The target was the OsmC-like protein from Streptomyces.

Target sequence: MGATSRSDVTNVNGMSEHSERSVVVERTSSGQFVATNASGASIRFGTSPDGEQDAGFTPVELFLAAIGGCSAVDVDIATGRHAQPTRFSVTVTGDKVSDDLGNRMTNLEVAFTVAFPDDEGAERARAILPRAVKASHDRLCTVSRTVEIGTPVSTTVTDA

Starting minibinder sequence: MIERDENGKIIYESYEEGNYSVVGRKEGSEWVLNVRIRFRKYTEEDELDEDDYEFLEELLEDAKEEGDEDDEFSIKFLAVLERYRRRR

All structures were computed, and every effect on binding is a prediction drawn from them, not a measurement.

## Trial 1: Y20M and D68P

In terms of predicted binding, the binder substitutions Y20M and D68P were an improvement over the starting sequence. In strand 3, Y20 had rested against target K134 and H137 and hydrogen-bonded to D138. M20 instead lay against target P130, V133 and K134, a largely nonpolar surface that may suit flexible methionine. Loop position 68 had little target contact as either residue. Both substitutions were carried forward in the new parent sequence.

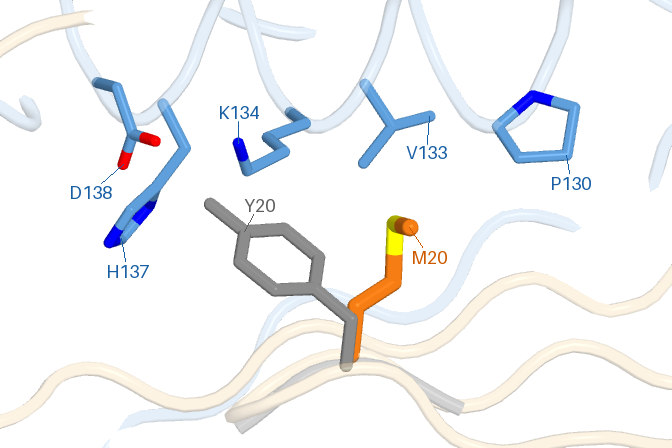
Y20M near target P130, V133, K134, H137 and D138, with the old side chain gray, the new one orange and target residues blue. Each close-up shows one of several predicted models, with close polar atoms joined by dashes; the discussion ignores those that don't recur across predictions.

## Trial 2: W31Y and P68D

With W31Y and P68D, the binder was predicted to bind about as well as before. In strand 4, Y31 preserved tryptophan's backbone hydrogen bond with target F116 and its packing against R126, suggesting that a smaller ring sufficed. Neither proline nor aspartate at binder position 68 engaged the target consistently. The parent sequence was retained.

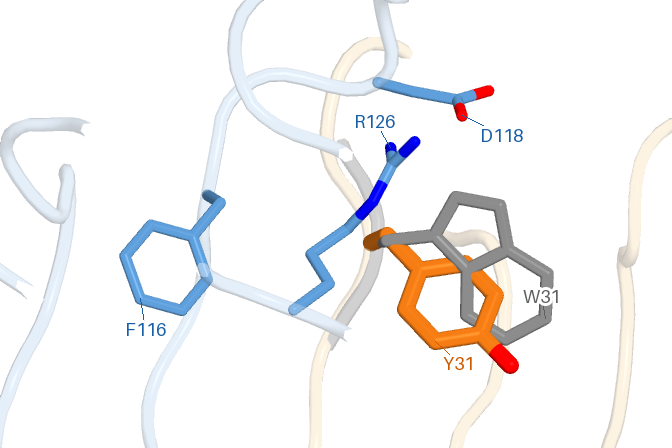
W31Y beside target F116, D118 and R126.

## Trial 3: E17D and W31H

The strand substitutions E17D and W31H left predicted binding essentially unchanged. Both acids at binder position 17, in strand 2, only grazed target K134. H31 maintained the contacts with target F116 and R126 and added packing and a hydrogen bond with D118, while binder L33 lost contact with target F116. The extra polar contact brought no evident net benefit, and neither substitution was kept.

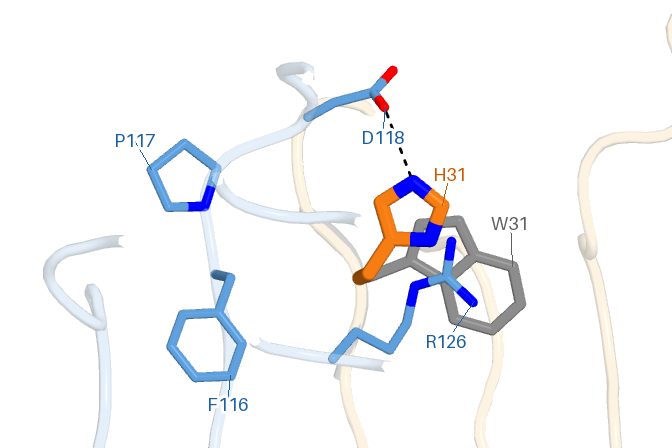
W31H with target F116, P117, D118 and R126.

## Trial 4: S29Y, V35Y and R83H

Binding was modeled for the S29Y, V35Y and R83H variant, and the result was a large loss relative to the parent sequence. Binder V35, in strand 4, had paired with the backbone of target F112 and nestled against L129, P130 and V133. Binder loop residue S29 had paired with target D118, whereas R83 in helix 3 was peripheral. Tyrosine may have been too bulky at position 35, but the variant could not be placed reliably on the target and the substitutions were not separated. None was retained.

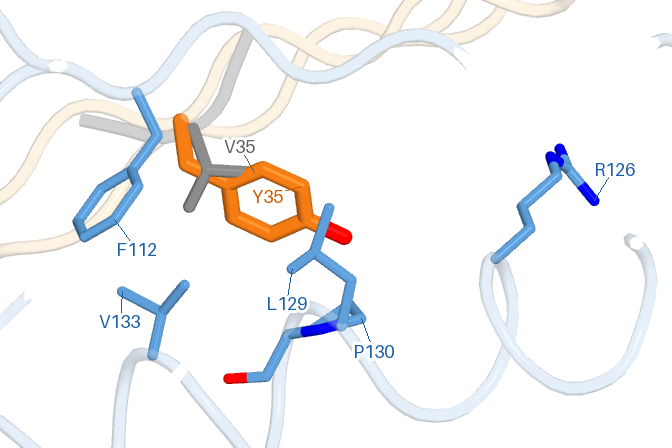
V35Y with target F112, R126, L129, P130 and V133.

## Trial 5: R38N and R40Y

For predicted binding, R38N with R40Y was a step backward from the parent sequence. R38, at the end of strand 4, had formed a salt bridge with target E109. R40, in the following loop, had formed another with target D138, along with a backbone hydrogen bond to E148. N38 made only glancing contacts and Y40 no persistent ones. Removing positive charge beside these acidic target residues plausibly caused the loss, and the pair was dropped.

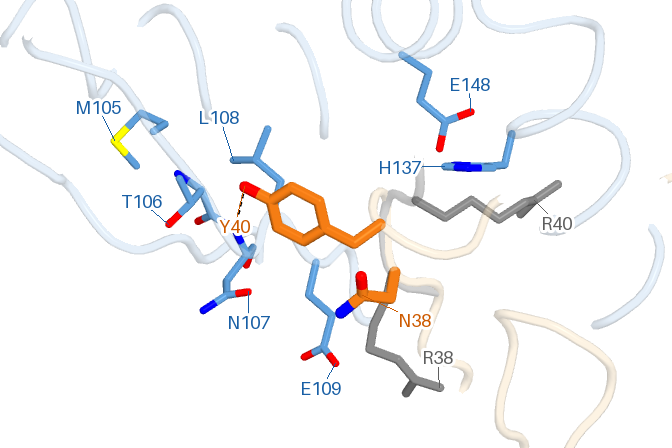
R38N and R40Y near target N107, L108, E109, H137 and E148.

## Trial 6: I37Y and F39S

As for I37Y and F39S, the binder ended up with far weaker predicted binding. F39, just beyond strand 4, had occupied a pocket formed by target I67, L108, H137, S144, V147 and E148. S39 hydrogen-bonded to the target L108 backbone but supplied none of that packing. Y37 kept isoleucine's contacts with target V110, V133 and H137 and added hydrogen bonds to H137 and D138, while binder R40 lost its links to target D138 and E148. An emptied pocket and crowding by tyrosine could both have contributed. The parent sequence stood.

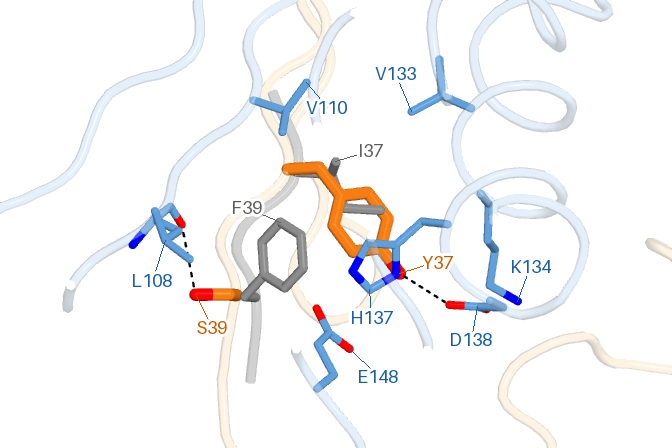
I37Y and F39S among target L108, V110, V133, H137, D138 and E148.

## Trial 7: L33F and E58R

Introducing L33F in strand 4 and E58R in helix 2 left computed binding about where it was. F33 retained backbone pairing with target V114 and packing against R126 and L129, exchanging contact with F116 for P130. E58R replaced a salt bridge to target R124 with a close approach of like charges. Either both changes were tolerated or their effects offset each other, and neither was carried forward.

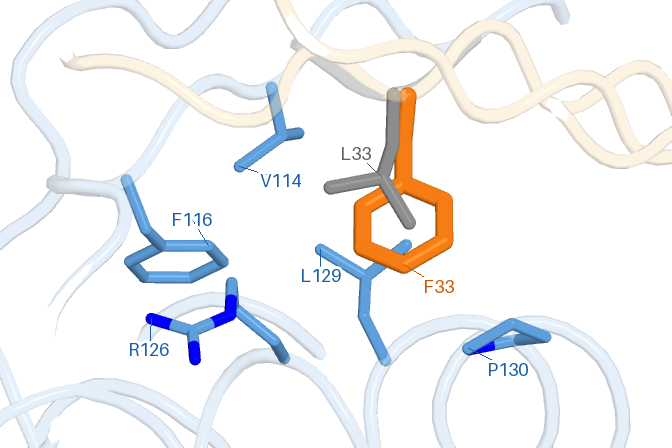
L33F beside target V114, F116, R126, L129 and P130.

## Trial 8: F39E

Binding was computed for the F39E variant, and the result was a loss relative to the parent sequence. E39 kept the backbone pairing with target L108 and hydrogen-bonded to H137 and S144. However, it no longer packed against target I67 or V147, and it brought a negative charge close to E148. This isolated substitution suggested that hydrogen bonds could not compensate for lost nonpolar packing and added repulsion. F39 was retained.

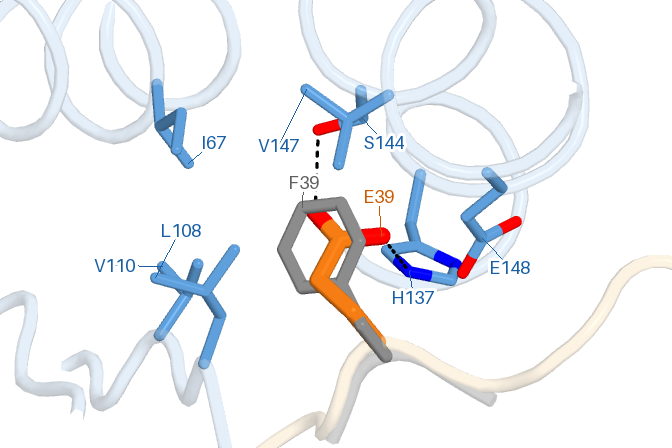
F39E among target I67, L108, H137, S144, V147 and E148.

## Trial 9: W31Y

In terms of predicted binding, W31Y alone was neither a gain nor a loss, and the parent sequence was unchanged. Tyrosine again reproduced the backbone bond to target F116 and the packing against R126. Comparison with trial 2 implied that reversing D68P had also mattered little, making Y20M the likely source of the gain in trial 1.

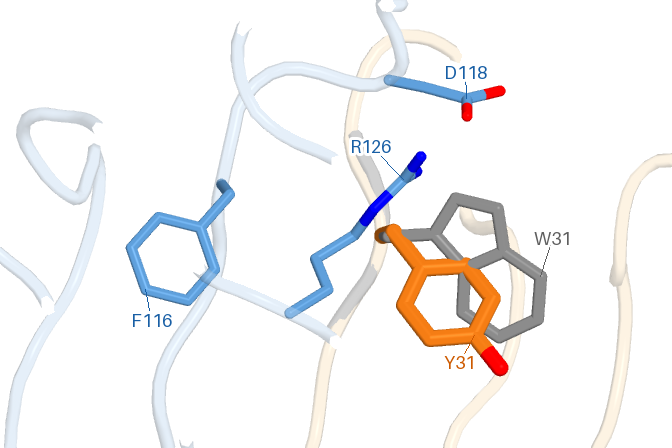
W31Y near target F116, D118 and R126.

## Trial 10: W31Y, L48Y and F77A

With W31Y, L48Y and F77A together, the binder was predicted to bind better. Y31 behaved as before. In helix 1, L48Y gave up packing against target R139, while neighboring binder E47 gained a salt bridge to that arginine. In helix 3, F77A removed most of the contact with target L140. Since W31Y alone had been neutral, the helical substitutions may have let the binder settle more favorably, although the contacts did not clearly explain the gain. All three entered the parent sequence.

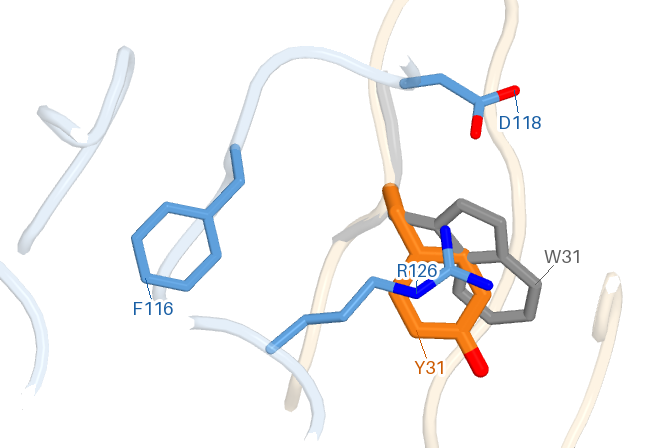
W31Y alongside target F116, D118 and R126.

## Trial 11: E47Q, D62E and F73S

The helical substitutions E47Q, D62E and F73S weakened predicted binding. Q47 lost the salt bridges to target R139 and R145, whereas E62 in helix 2 preserved aspartate's interactions with target H82 and R124. In helix 3, F73 had covered target D74, I77, A78 and L140; S73 packed only against I77 and hydrogen-bonded to D74. Lost charge pairing and reduced nonpolar coverage were both plausible causes. The variant was set aside.

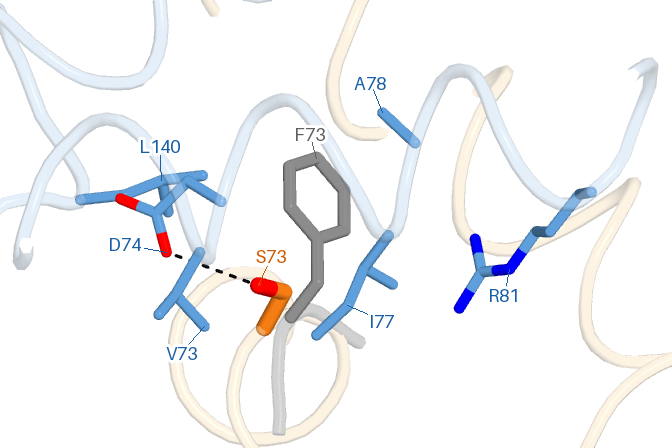
F73S near target V73, D74, I77, A78, R81 and L140.

## Trial 12: R38L

Modeling of the R38L variant gave binding on a par with the parent sequence. At the end of strand 4, leucine rested against target N107 where arginine had rested against E109. Binder Y42 also gained a backbone hydrogen bond with target E148. Arginine thus appeared dispensable here, suggesting that the loss in trial 5 arose from R40Y or from asparagine being a poorer replacement. R38L was not adopted.

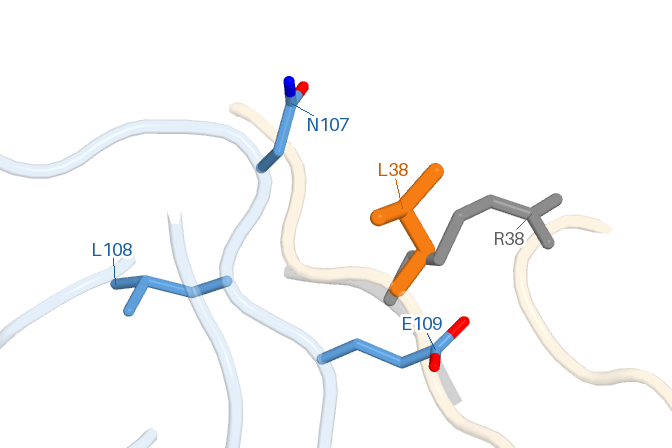
R38L beside target N107, L108 and E109.

## Trial 13: D46Y, A63V and E66I

In predicted binding, the combination of D46Y, A63V and E66I was a step backward. In helix 1, Y46 lost a backbone hydrogen bond to target R139, and binder E47 lost its salt bridge to the same residue. In helix 2, V63 extended alanine's contact with target R81 to include I77, while binder position 66 shifted from target H82 to R81. Disruption around target R139 may have outweighed the added packing, though no substitution was isolated. The parent sequence was kept.

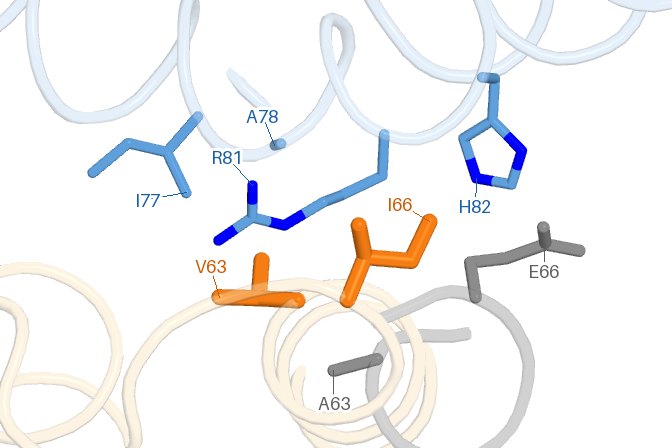
A63V and E66I with target I77, A78, R81 and H82.

## Trial 14: D49W, L59F and A77M

As for D49W, L59F and A77M, the binder ended up binding worse in the model. Loop residue W49 leaned on target R139, position 59 in helix 2 moved from target I128 to A78 and R81, and M77 restored packing against target L140. Meanwhile, binder E47 lost its salt bridges to target R139 and R145. The added bulk may have displaced the helices enough to break those charge pairs. None of the substitutions was kept.

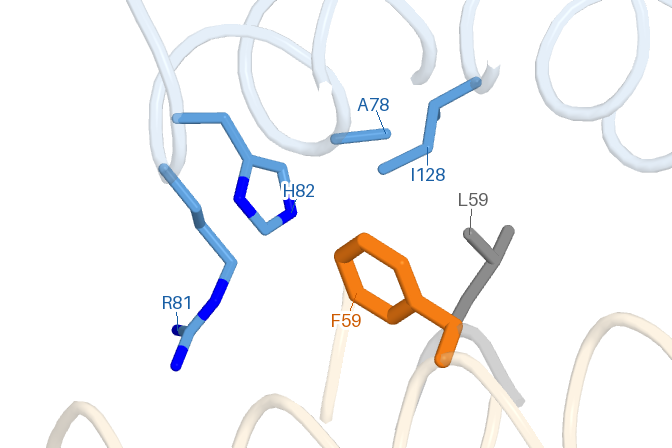
L59F near target A78, R81, H82 and I128.

## Trial 15: E30R, A77R and R83Y

Placing E30R in strand 4 and A77R and R83Y in helix 3 weakened predicted binding. R30 still touched target A115 but lost the hydrogen bond to T86 and the salt bridge to R87, which also parted from binder E27. R77 sat near target R81, and Y83 had no lasting target contact. Both new arginines appeared poorly matched to basic parts of the target, although their effects could not be separated. The parent sequence remained.

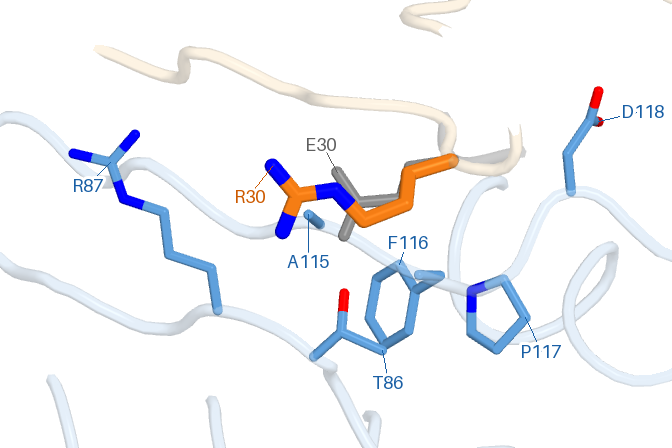
E30R with target T86, R87 and A115 through D118.

## Trial 16: F39L

Binding was predicted for the F39L variant, and the result was parity with the parent sequence. Leucine maintained the backbone bond to target L108 and packed against L108, H137, V147 and E148, though no longer against I67 or S144. Taken with the serine and glutamate variants, this suggested that the pocket favored a sizable hydrophobic side chain without requiring a ring. F39 stayed in place.

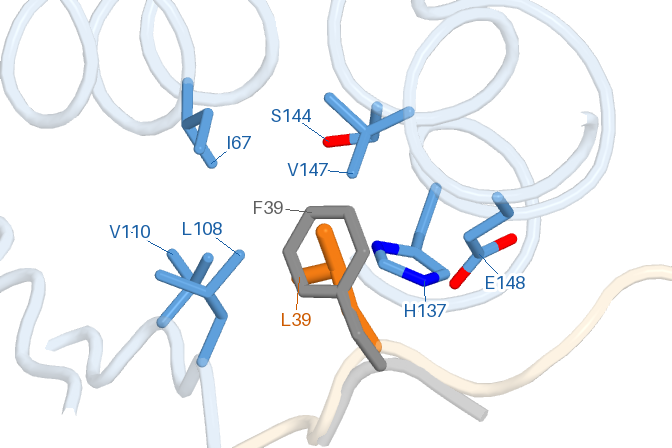
F39L among target I67, L108, H137, S144, V147 and E148.

## Trial 17: F73L

In terms of predicted binding, F73L was an improvement over the parent sequence and was carried forward. In helix 3, L73 retained packing against target D74, I77 and A78 but gave up L140. Elsewhere, binder V35 regained contact with target L129 and binder Y53 formed a hydrogen bond to target R139, while some other packing was lost. Leucine may have fitted the target helix more comfortably than phenylalanine while providing nonpolar surface that serine lacked.

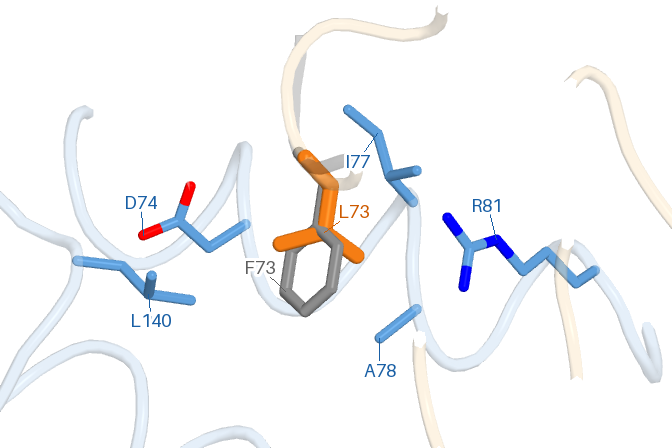
F73L beside target D74, I77, A78, R81 and L140.

## Trial 18: D62Q

With D62Q, the binder was expected to bind about as well as before. In helix 2, Q62 still packed against target H82, but its hydrogen bond moved from H82 to R81. The salt bridges from binder positions 62 and 58 to target R124 disappeared, suggesting that they contributed little or were compensated. The substitution was not retained.

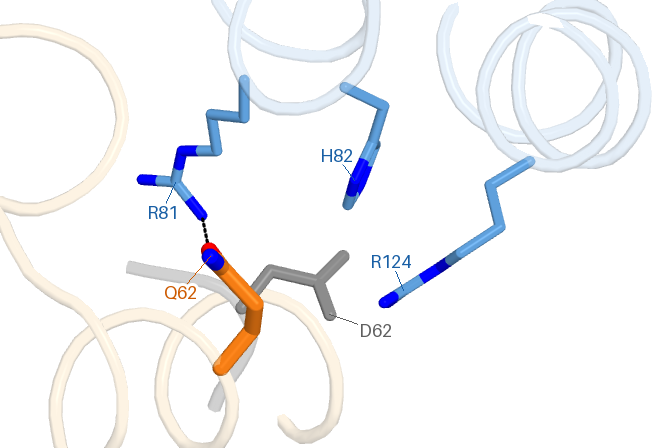
D62Q near target R81, H82 and R124.

## Final design

The best design came from trial 17 and carried Y20M, W31Y, L48Y, D68P, F73L and F77A. It was predicted to bind far better than the starting sequence, and its interface was modeled with confidence.

Final sequence: MIERDENGKIIYESYEEGNMSVVGRKEGSEYVLNVRIRFRKYTEEDEYDEDDYEFLEELLEDAKEEGPEDDELSIKALAVLERYRRRR

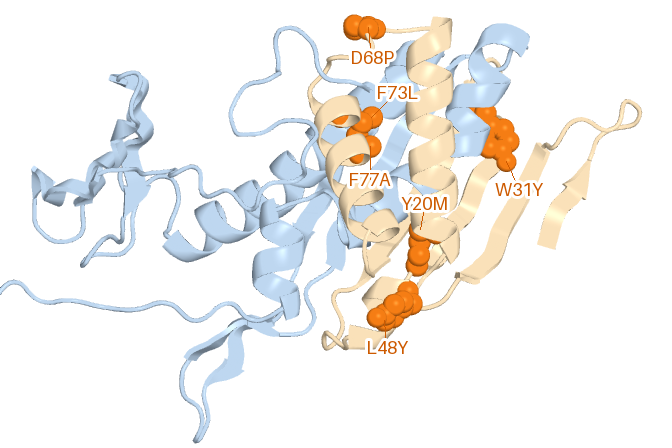
The final complex, with the target pale blue, the binder pale orange and side chains that differ from the start shown as orange spheres.

## What the predictions favored

The predictions favored a binder whose strand 4 and flanking loops paired, backbone to backbone, with the target from L108 to D118. Hydrophobic side chains at binder positions 33, 35 and 37 met the adjacent target helix, supported by methionine at position 20. Position 39 called for phenylalanine or leucine in the pocket around target L108, H137 and V147. Position 31 accepted tryptophan, tyrosine or histidine, and position 38 tolerated leucine.

On the binder's helical face, leucine was preferred at position 73, against target I77 and A78, and the best variants had alanine at position 77. They also retained complementary charges, with binder E27 and E30 facing target R87, binder R40 facing target D138, and binder E47 facing target R139 and R145. Support for alanine and these charge pairs came only from combined substitutions.

The predictions argued against an acid at binder position 39. With less certain attribution, they also disfavored serine at 39 or 73, tyrosine at 35 or 37, arginine at 30 or 77, and bulky substitutions that disturbed the contacts around target R139.